# A nanobody against a diguanylate cyclase

This site on a diguanylate cyclase from an Acidobacteriota bacterium poses a mixed chemical problem. Nonpolar side chains lie among charged ones and exposed loop backbone, so a binder must cover greasy surface while finding partners for the polar groups it takes out of water. All structures and binding effects described here are computed, presumably sensible estimates, and none was measured.

Target sequence: MLLDVDHFKQFNDSYGHEAGDIVLRELSGFLQSQIRREDIACRVGGEEFLLILPDTSLDVTRQRAEKLREESKRVSIQYGGRPLAGITLSMGVVVFPVHGTTCDVILRSADEALYQAKLQGRDCIVVAKPA

Starting nanobody: QVQLQESGGGSVQAGGSLKLSCAASGRISGILLIGWFRQAPGQDREFVATILSYGRTNYADSVKGRFTISRDNAKNTGYLQMNSLKPEDTAVYYCAAIVALSPTEFEAKLYWGQGTQVTVSS

Modelled complex:
């Protein structure tokens, strides 16, 4: 699954880049705490993360993604002794091999699903269309 | 077993250029992502740039317009062209890659290189 922090540029514009860096560090720690030993969570952009969940069905992947989305709203972030506004995530979900059988196809499908999540109003999950 | 080998680091004066390479070797079905991260002494490892398998790139704000990431899929190699270097770019640069190990099971793992020193003097 591919995920992106909603409105992160606006967050940085309002609170400064140091606050944004704290948000990304706290989100990284949260994601690592939520995944299994065999899972991968990797930052792949300024505010974008890739999660890989081996041997996980579409239904379980959706359930875990929805839990991550809801729990991320509870990540408490403070900067300069003041609490920062909570964050939300938009997420694109794919499952091998239904949504592709190569790295290129899988990642394009996830990226398109993420884009659709943003178009649908953010703070949501979109499962990719079958390849 | 997959190994990442960085090369191309060294010393350069401010305003100069360097090109880093990251060559992946071993049993590789595909590479989902190649990225560069850097660490200055006494600091946390910082995101620099990534390139996905289909060519999408992302850069840290501090390097946008100066650094260009690319990849050669036939050689399983990623590149970071660093132009207009500044003393604050001085760090150990680490290559990272997420590698697919099986064409029939989407088994993927994250690998790191050992790092290459980049030093920019004023």
């Amino acid at each position: 699954m591919l995920l992106d922090v909603d409105h992160f540029k606006q967050f940085n514009d309002s609170y400064g880049h140091e606050a944004g860096d704290i948000v990304l560090r706290e989100l990284s720690g949260f994601l690592q705490s939520q995944i299994r030993r065999e899972d991968i969570a990797c930052r792949v952009g300024g505010e974008e993360f890739l999660l890989i969940l081996p041997d996980t069905s579409l239904d379980v992947t959706r359930q875990r993604a929805e839990k991550l989305r809801e729990e991320s709203k509870r990540v408490s972030i403070q900067y300069g002794g003041r609490p920062l506004a909570g964050i939300t995530l938009s997420m694109g979900v794919v499952v091998f091999p239904v949504h592709g059988t190569t790295c290129d196809v899988i990642l394009r499908s996830a990226d398109e699903a993420l884009y659709q999540a943003k178009l649908q109003g953010r703070d949501c999950i979109v499962v990719a269309k079958p390849a | 077993q997959v190994q990442l080998q960085e090369s191309g680091g060294g010393s350069v004066q401010a305003g100069g250029s360097l090109k880093l390479s990251c060559a992946a070797s071993g049993r590789i079905s595909g590479i989902l992502l190649i990225g560069w991260f850097r660490q200055a002494p006494g600091q946390d490892r910082e995101f620099v740039a990534t390139i996905l398998s289909y060519g999408r790139t992302n850069y840290a704000d501090s390097v946008k317009g100066r650094f260009t990431i690319s990849r050669d899929n036939a050689k399983n190699t990623g590149y970071l062209q660093m132009n207009s270097l500044k003393p604050e770019d001085t760090a150990v640069y680490y290559c990272a890659a997420i590698v697919a190990l099986s064409p029939t099971e989407f088994e993927a793992k994250l690998y790191w290189g050992q790092g290459t020193q980049v030093t920019v003097s004023s």

At the start, binder L33, F47, T50 and N58 gathered around the target's V44–G45 loop. Binder L32, S53 and Y54 met the target helix running from C103 to D111, and binder R56 paired with target E48 and D111. In CDR3, F106 rested against target F96 and I106.

## CDR3 and the target's glycine loop

The first mutant, P103→V with E105→Q, left predicted binding essentially unchanged. Glutamine removed a negative charge near target D55 and only grazed target F96, as did either residue at binder position 103. The repulsion had probably cost little, and the starting design remained the incumbent.

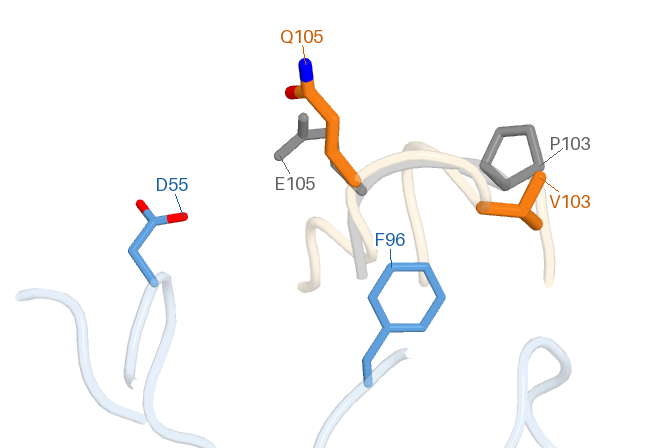
Binder P103→V and E105→Q near target D55 and F96, with old side chains gray, new ones orange and target residues blue. These views use one predicted model apiece and draw its polar contacts as dashes; the text goes by what most predictions agree on, which may be fewer bonds.

N58→R with K109→E was predicted to boost binding. Binder position 58 gave up a hydrogen bond to the backbone of target V44, stayed against target G45 and gained a salt bridge to target E48. Binder position 109 merely brushed target I40 with either charge. The salt bridge is the likelier cause, though it was not isolated, and both substitutions were carried forward.

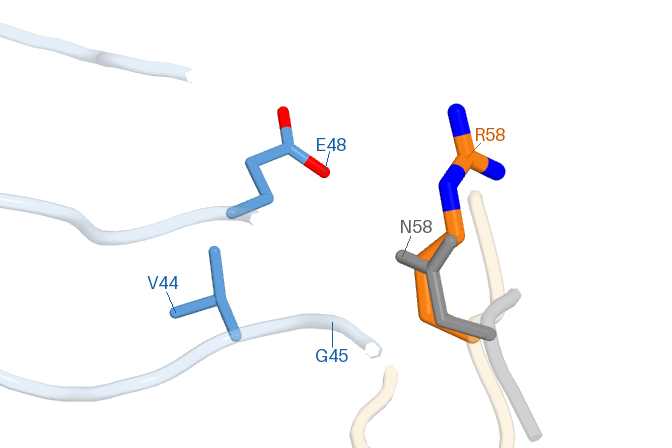
Binder N58→R beside target V44, G45 and E48.

## The target helix and its nonpolar surroundings

With Y54→V, predicted affinity fell sharply. The tyrosine had lain along target D104, L107 and R108 and hydrogen-bonded to target D111. The mutant could not be placed reliably, presumably because valine has neither the reach nor the hydroxyl for that job.

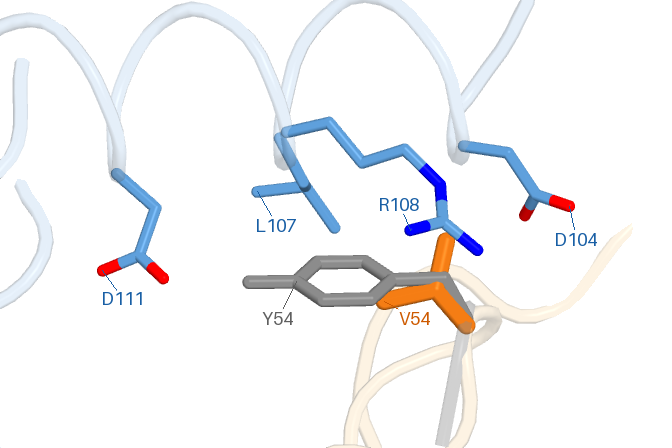
Binder Y54→V, overlaid on the earlier pose, with target D104, L107, R108 and D111.

T50→F with F106→Y scored far below the incumbent. Binder T50 had touched target V44 and hydrogen-bonded to its backbone, while binder F106 lay against target F96 and I106. No dependable pose emerged. Phenylalanine replaces a small hydrogen-bonding residue with bulk, and tyrosine brings a hydroxyl to a nonpolar patch, so either could be responsible.

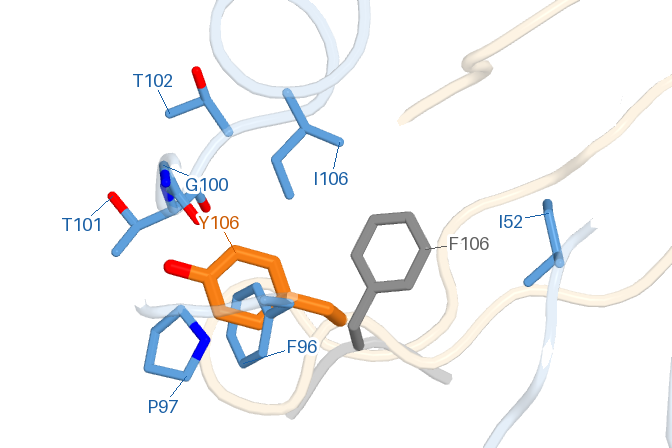
Binder F106→Y, overlaid on the earlier pose, among target residues including I52, F96 and I106.

The modelled interaction got weaker with L32→I and L110→F. Binder L32 had contacted target C103 and L107, and binder L110 had covered target I40. Both replacements are hydrophobic, which suggests a problem of shape, but the mutant's placement was too uncertain to say where.

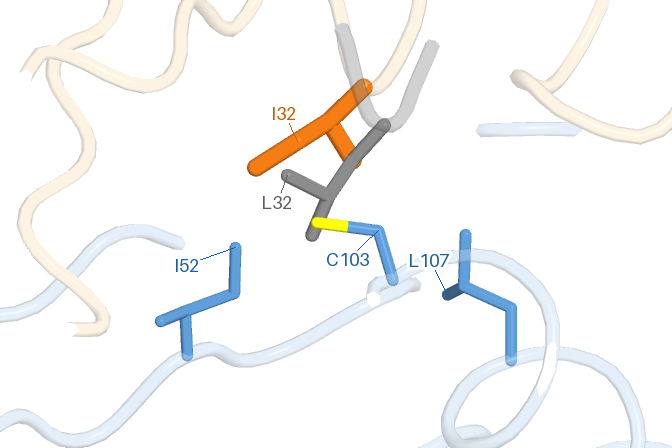
Binder L32→I near target I52, C103 and L107.

L52→I with S53→D had a strongly negative predicted effect. Binder L52 had hardly reached target L107, whereas binder S53 sat against target C103 and hydrogen-bonded to target D104. The new contacts could not be assigned, but an aspartate facing that acidic residue would plausibly be repelled.

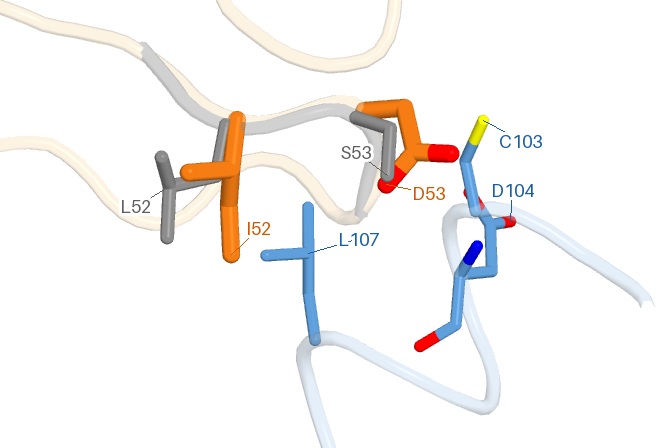
Binder S53→D and L52→I, overlaid on the earlier pose, with target C103, D104 and L107.

Y54→N was predicted to diminish binding greatly, and gave no trustworthy pose. Asparagine can form hydrogen bonds, unlike valine, yet it is probably too short to reach target D111 or replace the ring's coverage of the helix.

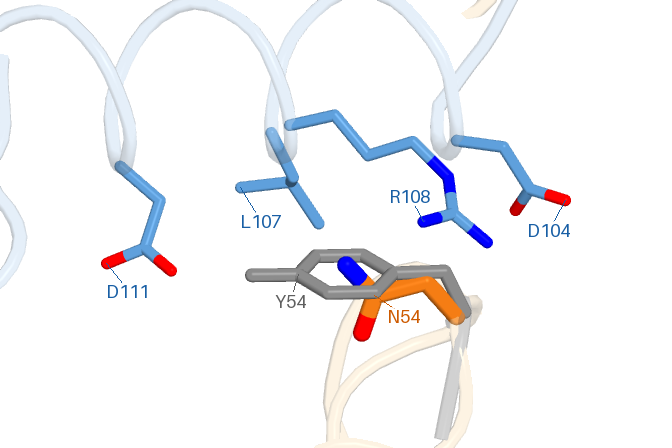
Binder Y54→N, overlaid on the earlier pose, with target D104, L107, R108 and D111.

Pairing L32→N with Y54→N also scored far below the incumbent, again without a settled pose. Besides losing the tyrosine, this mutant put an amide where leucine had met target C103 and L107. Since Y54→N alone had been so damaging, the separate cost of L32→N could not be judged.

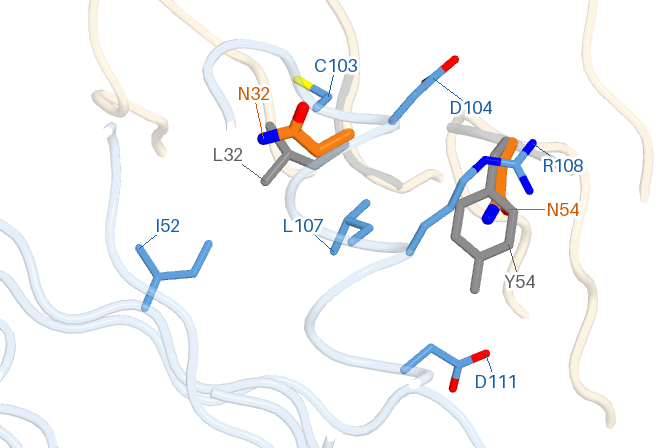
Binder Y54→N and L32→N, overlaid on the earlier pose, with target residues including C103, L107 and D111.

With L52→F, predicted affinity rose. Where leucine had only skimmed target L107, phenylalanine lay against both L107 and V44 of the target, spanning helix and loop. The larger ring apparently filled nonpolar space that leucine had left open. As the sole substitution it could take the credit, and it joined R58 and E109 in the incumbent.

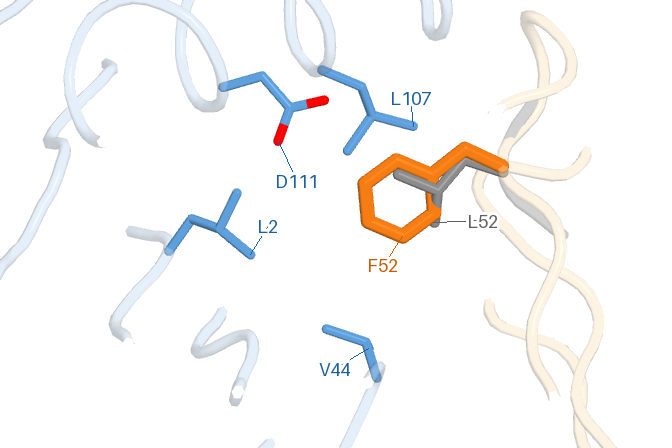
Binder L52→F among target L2, V44, L107 and D111.

## Around target F96

I31→L with T104→N weakened the modelled interaction. Binder position 31 lost its faint contact with target C103, and position 104 stayed at the fringe of target F96, while binder I98 gained contact with target C42. These small shifts do not explain the decline, and the pair was set aside.

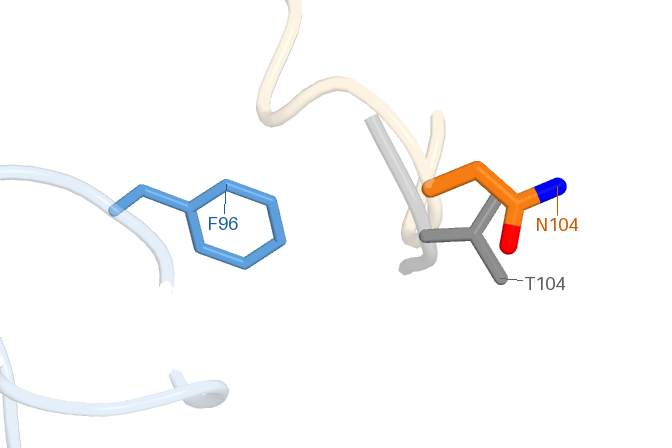
Binder T104→N beside target F96.

E105→P scored about level with the incumbent and was not kept. The glutamate had lightly touched target F96, proline made no consistent contact, and binder A108 came away from target I52. In this setting, the acidic side chain seemed to contribute little.

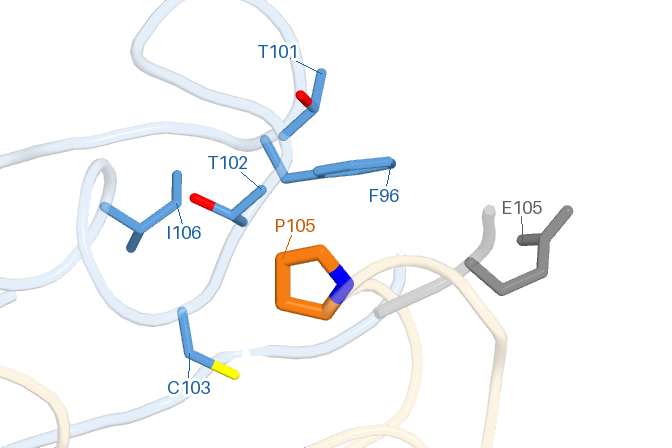
Binder E105→P, with the old binder overlaid on the new pose, near target F96, T102 and C103.

Predicted affinity dropped steeply with I31→P, S53→T and F106→W. Binder I31 had grazed target C103, binder S53 had hydrogen-bonded to target D104, and binder F106 had nestled among target F96, C103 and I106. Proline might distort CDR1, and threonine or tryptophan might crowd their sites. Without a reliable pose or single mutants, the blame could not be divided.

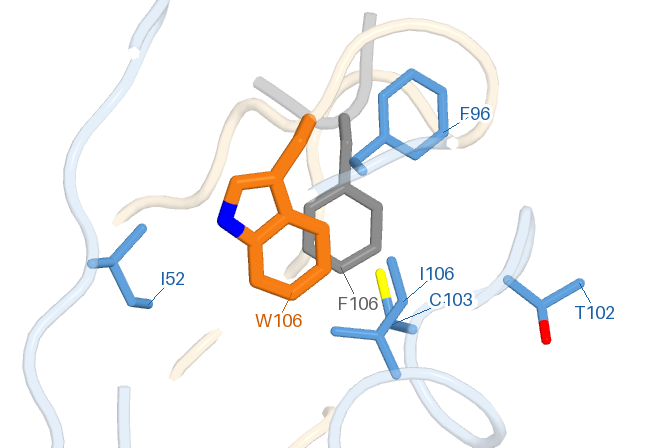
Binder F106→W among target I52, F96, T102, C103 and I106.

## CDR2 near target V44 and E48

The mutant carrying R58→N, F106→P and E109→K scored below the incumbent. Binder N58 regained its hydrogen bond to the backbone of target V44 but lost the salt bridge to target E48. Proline kept contact with target F96 while giving up target C103 and I106, and binder position 109 remained marginal. New contacts from binder F52 to target L2 and binder I98 to target I40 apparently did not offset those losses.

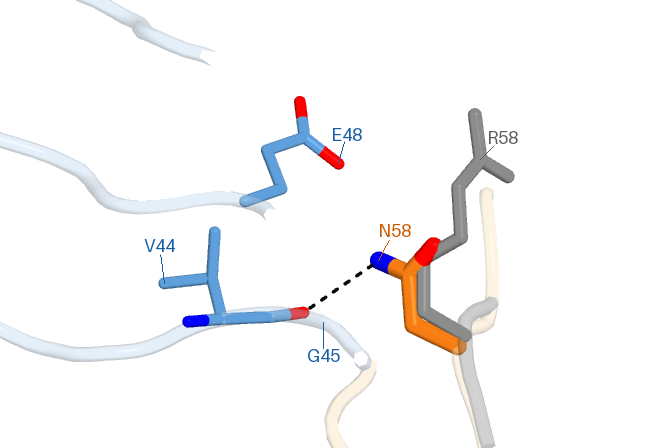
Binder R58→N beside target V44, G45 and E48.

F52→R made the modelled interaction much weaker and left the pose unresolved. Although target E48 and D111 lie nearby, the ring's actual partners had been target V44 and L107. Arginine probably sacrificed that packing while pushing a charge into a nonpolar space.

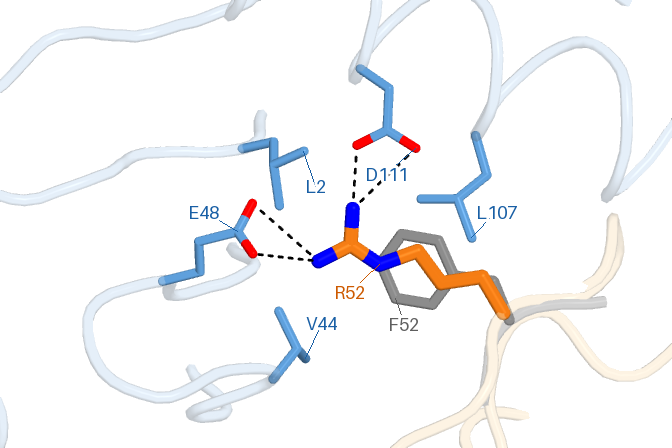
Binder F52→R among target L2, V44, E48, L107 and D111.

## CDR3 and the start of the target helix

Together, I31→L, T104→N and E105→P were predicted to boost binding greatly. Binder N104 now pressed against target F96, and binder P105 settled onto target F96, T102 and C103, while binder L31 only brushed target C103. Binder I98 gained target I40 and C42, binder F106 exchanged target C103 for I52, and binder A108 lost its contact with target I52.

On this same incumbent, the first two substitutions had been unfavorable as a pair and the third neutral, so the gain depended on the combination. Perhaps proline's restricted backbone and the neighboring asparagine jointly favored a loop shape that seated CDR3 more closely, although a role for L31 cannot be excluded. All three were carried forward.

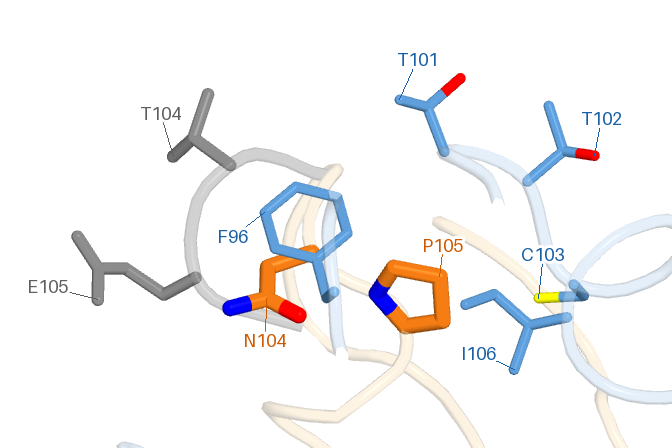
Binder E105→P and T104→N, with the old binder overlaid on the new pose, near target F96, T102 and C103.

The predicted effect of T50→V, Y54→M and P105→W was strongly negative, and no convincing pose was found. Valine lacks the hydroxyl for bonding to the backbone of target V44, and methionine lacks the one for target D111. Tryptophan also replaced the compact proline against target F96, T102 and C103. Any of these could have contributed.

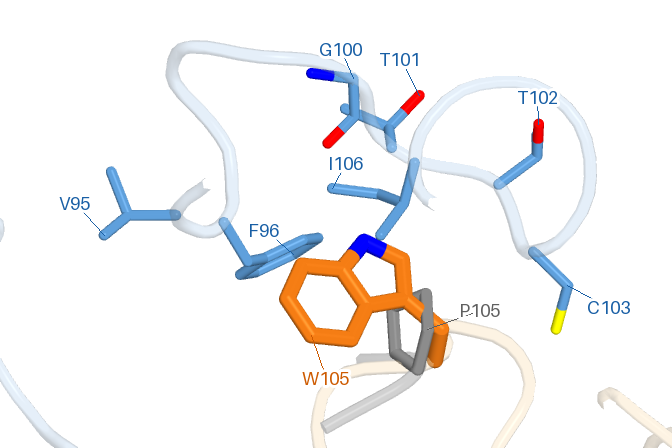
Binder P105→W, overlaid on the earlier pose, among target residues including F96, T102 and C103.

## The whole interface

The best design carried I31→L, L52→F, N58→R, T104→N, E105→P and K109→E. It scored far above the start, with a confidently predicted interface.

Final nanobody: QVQLQESGGGSVQAGGSLKLSCAASGRISGLLLIGWFRQAPGQDREFVATIFSYGRTRYADSVKGRFTISRDNAKNTGYLQMNSLKPEDTAVYYCAAIVALSPNPFEAELYWGQGTQVTVSS

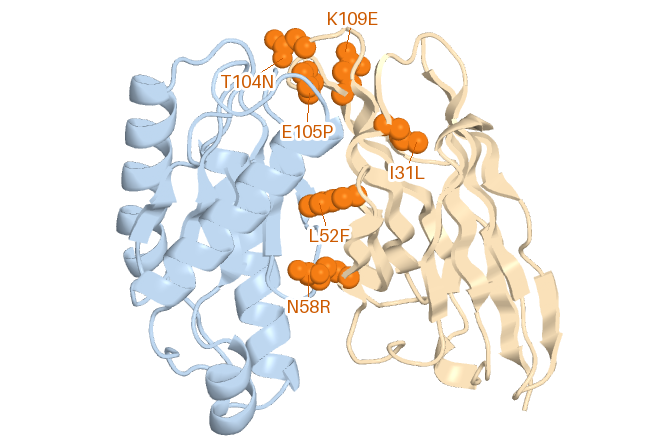
The final complex, with the target pale blue, the binder pale orange and side chains that differ from the start as orange spheres.

The predictions favor a binder whose CDR2 combines aromatic packing with well-placed charge: F52 across target V44 and L107, Y54 along the helix to target D111, and R56 and R58 facing target E48. Small hydroxyl residues, binder T50 and S53, supply hydrogen bonds to the target's V44 backbone and D104. In CDR3, the favored arrangement sets N104 and P105, introduced together with CDR1's L31, against target F96, while binder I98, F106 and L110 cover nonpolar surface nearby. Binder L32, L33, F37 and F47 add packing, and binder D44 pairs with target R25.

The predictions argue most directly against shortening binder Y54 or putting arginine at position 52. Less certainly, since these came with other substitutions, they disfavor an acid at binder position 53 and replacement of L32, T50 or F106. They also suggest judging loop substitutions in combination, because their separate effects need not add up.